# Side-chain replacements in a minibinder against a bacterial calpastatin

The site on this target, a bacterial protein annotated as calpastatin, posed a problem of mixed chemistry. Aromatic and aliphatic side chains lay among lysines, acidic residues and hydroxyl groups, so a binder had to cover nonpolar surface without stranding polar groups that would otherwise be solvated. All structures and outcomes described here are model predictions, and experiments might show something different.

Target sequence: MTNNNSYQDLYNLQRFVDAQEKVYKTVIDELKNAKKSSHWMWFIFPQINGLGKTSTSIFYSIKSIQEAKQYINHDLLGKRLKECVTILLTIEETSSEKIFGFPDCMKLKSSLTLFSEISDSDSIFYQGLNKFFRGSKDEKTLQILSTLER

Starting design, a 94-residue helical minibinder: MASIREIRRLARRAERLLRLLERGIDTPEVRREVEEFFREAERIAERFMSEEFLRGFREKRRRARSMEDKKDVLEFVLDGLETKLRMLEQEERR

The predicted pose of the binder on its target:
């Protein structure tokens, strides 16, 4: 079994798959009802490393632009992230704070900023920023990204 | 400025308490310090944080039974305080 590493999860994206496995149906239900009421923000809307100081925030943070690209191109994780954002774009509620509460609403902004920066300029991630944040991006996320190797 | 300093001081206190709990240090003194922290966190949240944050804090605190639950409350507070600091520091630079 020496080639177990030939299929390489270089960024341990499995940590997201594992975290989502038991809760993803609940995530979808809560988003469709425009109210997050359980714990899943860090691993459904991941954000760039350097924003939070808790062990949970660090564990689920995206560490590089390459990891973010692997995340969005992942058959499961990328599909799920796009599904979640699509639901947010279709519901009538426009207040991220009413849906997510504070500080989770700001985690949404940070996550949408991250993925918009590695996607096309009219991506669903930027559409999310327009709907919930008037097109404003998370400046700290942009600052961190500017220091990372492309 | 006074809000930033108070929030930062409380965040550093949360970090210290979390480090103790992550190391498994659960003495009567640490339990007392955690409860004192929650009382101060409520006062700070009433002055500087949103009504949604304050409601979330109160609900989590009310439901917390174990020290593991209290770690969760500490993480929630620290996360909110750090997020608020980033917003305030960004506004200061503009």
């Amino acid at each position: 079994m020496t080639n177990n590493n030939s299929y390489q999860d270089l960024y341990n994206l499995q940590r997201f798959v594992d975290a989502q496995e038991k809760v993803y149906k609940t995530v979808i239900d809560e988003l469709k009802n425009a109210k997050k009421s359980s714990h899943w923000m860090w691993f459904i809307f991941p954000q760039i490393n350097g924003l939070g100081k808790t062990s949970t925030s660090i564990f689920y943070s995206i560490k590089s632009i390459q990891e973010a690209k692997q995340y969005i191109n992942h058959d499961l994780l990328g599909k799920r992230l796009k599904e979640c954002v699509t639901i947010l774009l279709t519901i009538e509620e426009t207040s991220s704070e009413k849906i997510f509460g504070f500080p989770d609403c700001m985690k949404l902004k940070s996550s949408l900023t991250l993925f918009s920066e590695i996607s096309d300029s009219d991506s669903i991630f930027y559409q999310g920023l327009n709907k919930f944040f008037r097109g404003s991006k998370d400046e700290k996320t942009l600052q961190i990204l500017s220091t990372l190797e492309r | 400025m006074a809000s930033i300093r108070e929030i930062r001081r409380l965040a550093r206190r949360a970090e210290r308490l979390l480090r103790l709990l992550e190391r498994g240090i659960d003495t009567p003194e640490v339990r007392r310090e955690v409860e004192e922290f929650f009382r101060e966190a409520e006062r700070i949240a009433e002055r500087f944080m949103s009504e949604e944050f304050l409601r979330g804090f109160r609900e989590k605190r009310r439901r917390a039974r174990s020290m593991e639950d209290k770690k969760d409350v500490l993480e929630f507070v620290l996360d909110g305080l750090e997020t608020k600091l980033r917003m305030l520091e960004q506004e200061e630079r503009r």

Each mutant was built on the best design so far and compared with it. Replacements always refer to the binder.

## K84F

Binder K84, in helix 4, made only marginal contact with target F102. With phenylalanine in its place, the modelled interface deteriorated. The new ring packed against F102, but the binder shifted: its F53 and T83 lost their packing on F102, and its E22 lost a hydrogen bond to target S55. New contacts from binder S50 and E75 apparently did not compensate for this displacement.

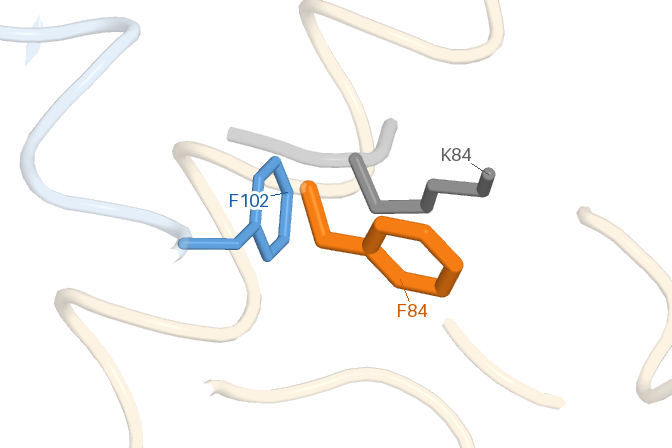
K84F beside target F102, with the old side chain in gray, the new one in orange and the target in blue. Throughout, dashed lines are the polar contacts of just the one model drawn; the description keeps to bonds found in a majority of the models.

## D72M+F76H+R86Y+Q90K

In helix 4, D72 had no persistent partner and F76 grazed target F102 and P103. R86 hydrogen-bonded to the backbone of target L51 and packed on L51 and K140, while Q90 packed on and hydrogen-bonded to target E139.

The modelled interface was essentially unchanged, and the starting design was retained. M72 reached target H39, H76 remained peripheral, and K90 formed a salt bridge with E139. Y86 rested on K140 but relinquished L51, so gains and losses may have cancelled.

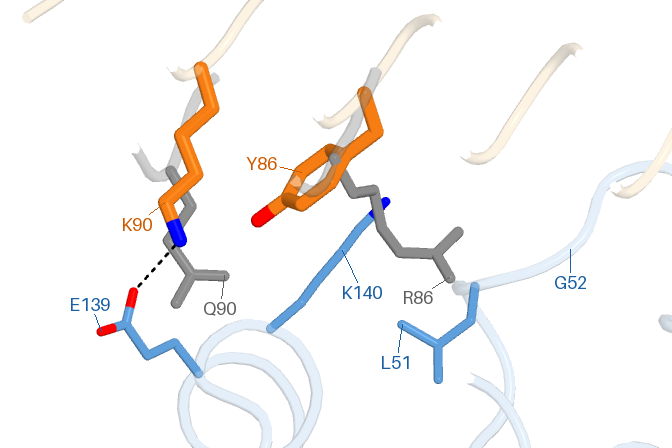
R86Y and Q90K with target L51, G52, E139 and K140.

## S50P

S50, in the loop before helix 3, hydrogen-bonded to target E97. Proline improved the modelled interface, and this mutant became the best design so far. P50 packed on target F102, and binder E15 gained packing on target K53, although binder E52 now lay near the like charge of E97. Nonpolar contact with the aromatic ring, perhaps helped by a stiffer loop, seemed to be worth more than an exposed hydrogen bond.

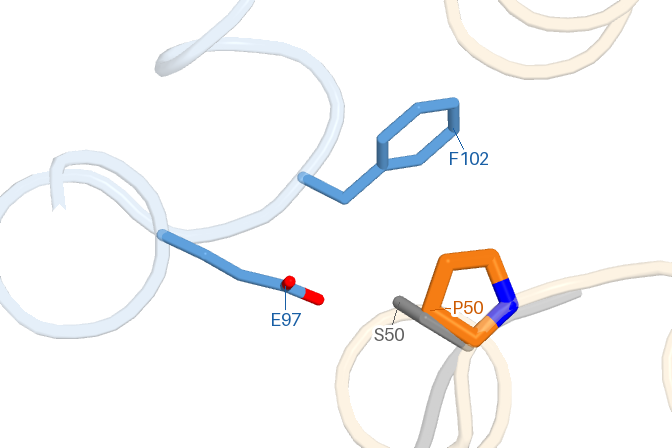
S50P with target E97 and F102.

## E15I+P50Y+G80L+E82G

E15 in helix 1 and E82 in helix 4 both packed on target K53 and formed salt bridges with it. P50 lay against target F102, and G80 in helix 4 only skirted F102 and P103.

This combination caused a large deterioration of the modelled interface and was discarded. Neither I15 nor G82 held on to K53. Y50 packed on F102 and L80 on F102 and P103, but binder M49 and F53 lost F102. Both the abandoned lysine and crowding around the ring were plausible causes.

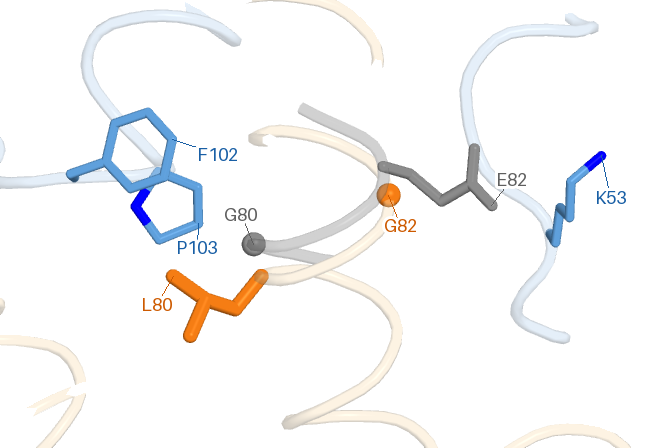
G80L and E82G with target K53, F102 and P103.

## E15M

Here E15, with its packing and salt bridge to target K53, was replaced alone. The modelled interface improved, and methionine was carried forward. M15 still packed on K53, presumably because a flexible, unbranched side chain could follow the lysine's aliphatic stem while binder E82 supplied the countercharge. The unfavorable approach of binder E52 to target E97 also disappeared, as did packing by binder E75 on target T54 and by binder Q90 on target E139.

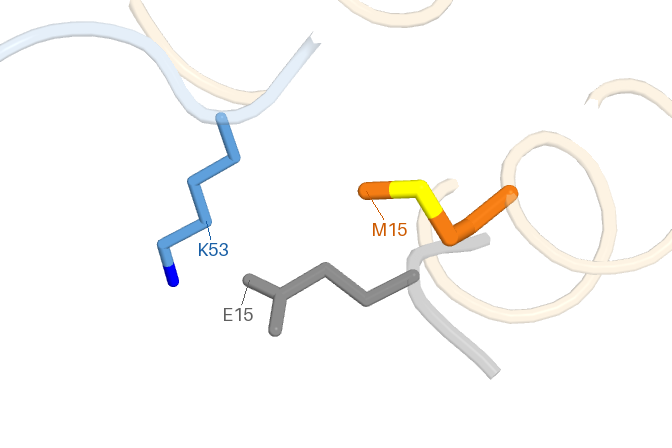
E15M beside target K53.

## D72L

D72, early in helix 4, had no stable contact with the target. Leucine left the modelled interface much as it was and was not adopted. L72 also found no steady partner, which probably explained the indifference. Elsewhere, binder Q90 regained packing on target E139 and binder E52 lost it on target G101.

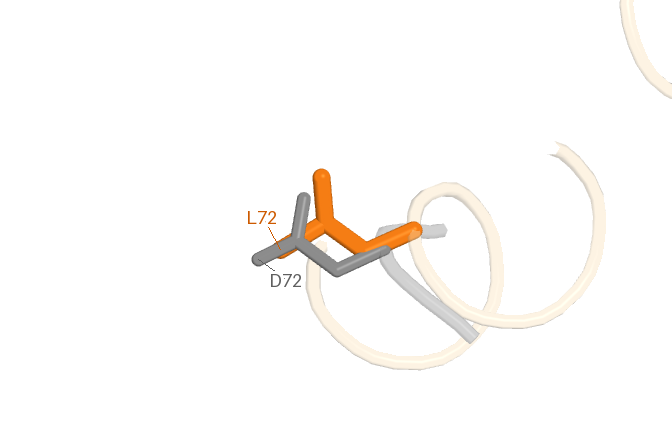
D72L, with no target residue near enough to be drawn.

## E75Q+G80N+K84Y+Q90M

All of these helix 4 residues touched the target only lightly: E75 at T54, S55 and T56, G80 at F102 and P103, K84 at F102, and Q90 at E139 and K140.

The modelled interface deteriorated severely, and the mutant was set aside. Its placement on the target was too uncertain for contacts to be assigned. Added bulk near F102 may have interfered, but no individual replacement could be blamed.

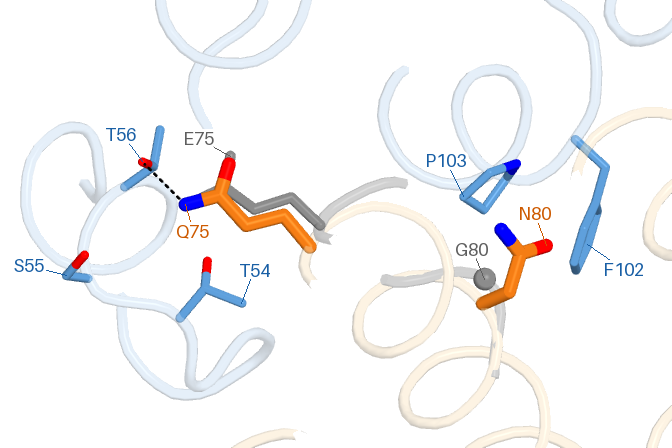
E75Q and G80N with target T54, S55, T56, F102 and P103.

## F76Y+L78Y+E82R+R86Q

Along helix 4, F76 packed on target P103 and L78 on target T54. E82 was paired with target K53, and R86 held target L51 through packing and a backbone hydrogen bond.

A large deterioration of the modelled interface followed, so none of these replacements was kept. Y78 packed on both K53 and T54, but Y76 only brushed target F102, Q86 scarcely reached L51, and R82 had no lasting contact. Exchanging the lysine's acidic partner for a positive charge was a likely contributor, though it was not tested alone.

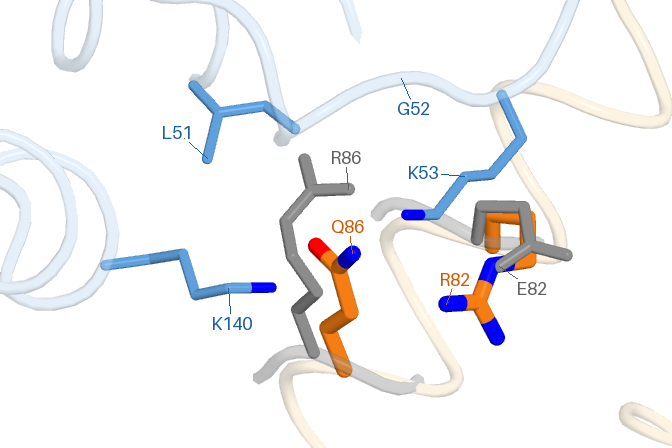
R86Q and E82R with target L51, G52, K53 and K140.

## R86Y

R86, which packed on target L51 and hydrogen-bonded to its backbone, was next replaced singly. The modelled interface deteriorated, leaving the best design so far unchanged. Y86 instead packed on target K140 and hydrogen-bonded to that residue's backbone. In this background, the new contacts apparently did not repay the loss of L51.

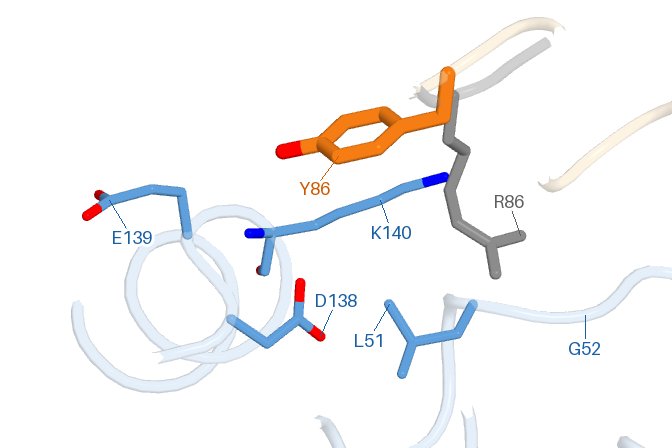
R86Y with target L51, G52, D138, E139 and K140.

## E22D+D72L+L78F+R86Y

E22 in helix 1 hydrogen-bonded to target S55, and D72 lacked a regular partner. L78 packed on target T54, and R86 engaged target L51.

Together these replacements improved the modelled interface, and all were carried forward. D22 preserved the bond to S55, L72 now packed on target H39 and W42, F78 covered K53 and T54, and Y86 lay on K140. Binder M15 also gained T54, while binder D79 moved its packing from W42 to target K107 and escaped the like charge of target D104.

Alone, D72L had been neutral and R86Y detrimental. The gain therefore probably depended on E22D, L78F or an interplay within the set, perhaps a small adjustment that brought the leucine against the target's rings.

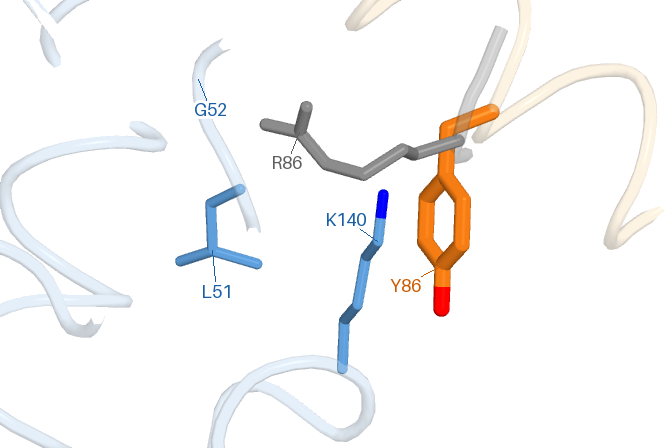
R86Y with target L51, G52 and K140.

## L18K

L18 in helix 1 was in slight contact with target T54. Lysine was not retained, because the modelled interface deteriorated. K18 made no steady contact, and although binder E75 gained a hydrogen bond to T54, binder M15, D22 and L72 lost their contacts with target K53, S55 and W42, respectively. The leucine may have supported its neighbours in a way that a charged side chain could not.

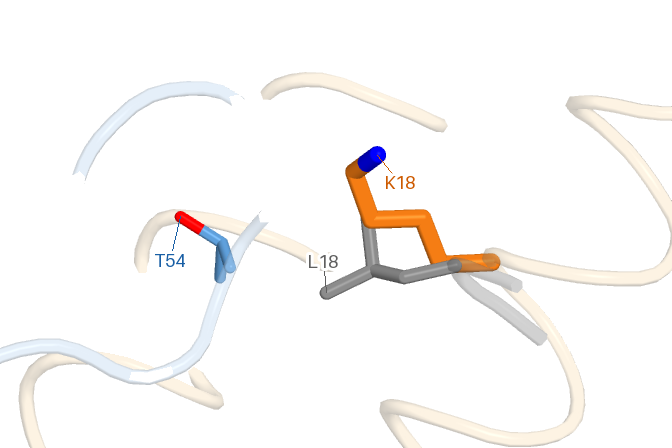
L18K beside target T54.

## E52A

E52, at the start of helix 3, lay loosely against target E97, G101 and F102. Shortening it to alanine improved the modelled interface and gave a new best design so far. A52 packed on E97. A small, neutral, helix-favoring residue could presumably approach this glutamate more comfortably than another acid could.

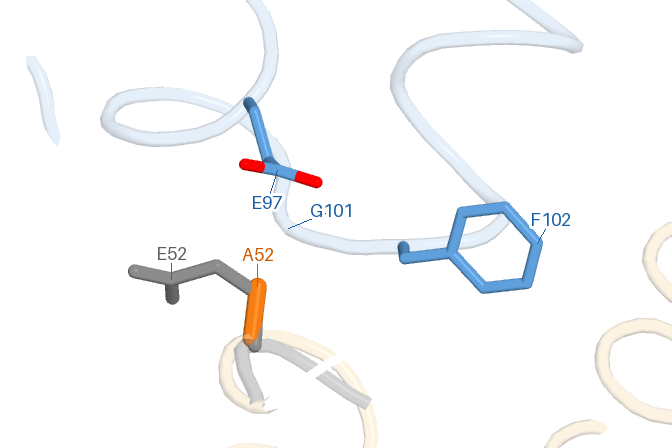
E52A with target E97, G101 and F102.

## M15F+A52W+F78T+T83W

M15 and F78 both packed on target K53 and T54, A52 on target E97, and T83 in helix 4 on target F102, P103 and M106.

The modelled interface deteriorated, and the mutant was dropped. F15 and W83 kept the partners of their predecessors, W52 extended from E97 to target K98 and G101, and T78 retained only T54. Reduced cover of K53 or strain from the larger rings might have been responsible, but the contacts did not settle the matter.

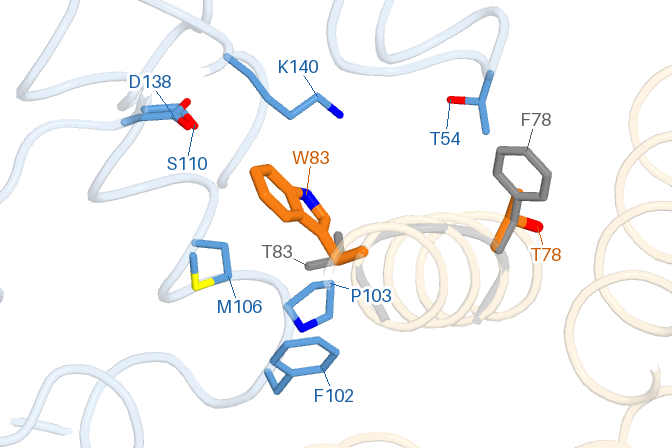
T83W and F78T with nearby target residues, including T54, F102, P103 and M106.

## E75S

By this stage, E75 in helix 4 packed on target T54 and hydrogen-bonded to target T56. With serine the modelled interface deteriorated, so glutamate stayed. S75 merely grazed target W42 and was probably too short to reach either threonine.

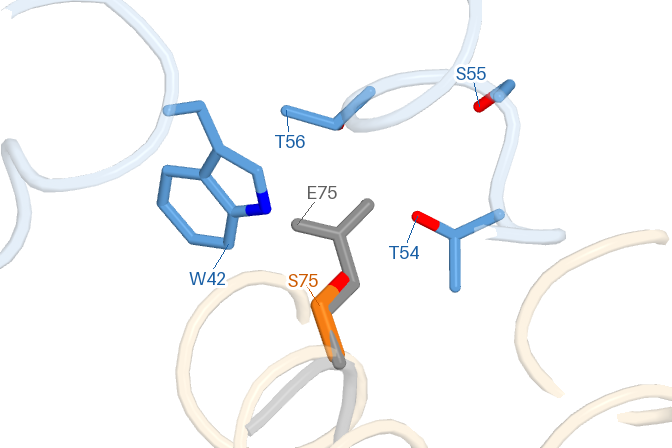
E75S with target W42, T54, S55 and T56.

## Q90K

Q90, near the end of helix 4, no longer had a consistent target contact. Lysine made no appreciable difference to the modelled interface and was not kept. K90 only brushed target E139, suggesting that a complementary charge offered little at this exposed edge.

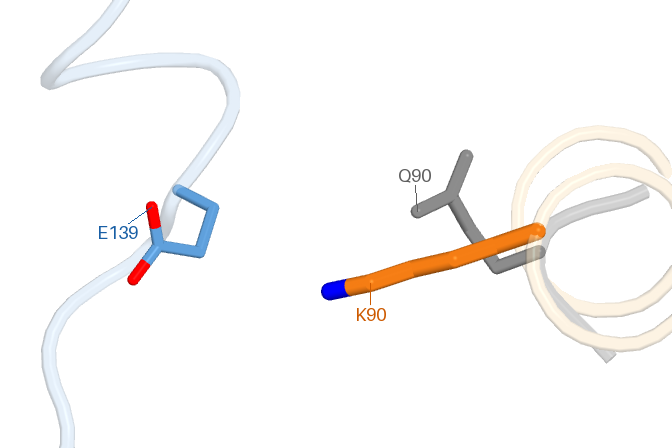
Q90K beside target E139.

## Final design

The best design overall carried E15M+E22D+S50P+E52A+D72L+L78F+R86Y. Its modelled interface was predicted with confidence and was greatly improved over that of the starting design.

Final sequence: MASIREIRRLARRAMRLLRLLDRGIDTPEVRREVEEFFREAERIAERFMPEAFLRGFREKRRRARSMEDKKLVLEFVFDGLETKLYMLEQEERR

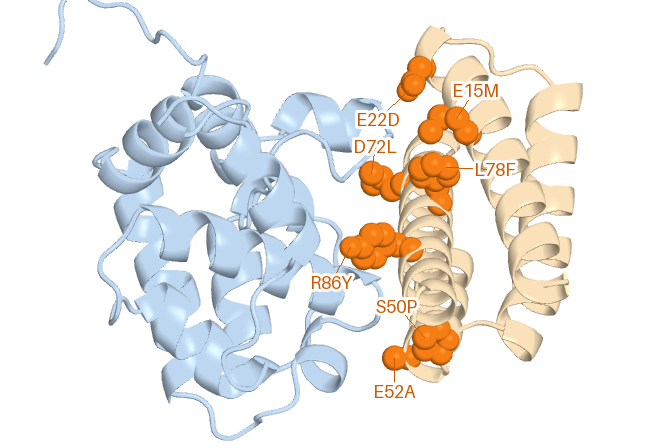
The final complex, with the target in pale blue, the binder in pale orange and the side chains that differ from the start as orange spheres.

## What the predictions favored at this site

The predictions favored a close-fitting, largely nonpolar cover for target F102, P103 and M106, formed by binder M49, P50, F53, F76, T83 and M87. Beside target E97, they preferred a small neutral residue at binder position 52. Around target K53 and T54, the preferred design combined methionine at 15 and phenylalanine at 78 with an acidic partner at 82, backed by leucine at 18.

Polar groups of suitable reach completed the interface: binder D22 to target S55, E75 to target T56, D79 to target K107, and R63 to the backbone of target S37. Binder L72 against target H39 and W42, and Y86 against target K140, were favored only as part of a combination, and position 90 appeared to matter little.

The predictions argued against an aromatic ring at binder position 84, lysine at 18 and serine at 75. Less certainly, since the replacements were made in groups, they also disfavored added bulk at 80 or 83 and loss of the acid at 82.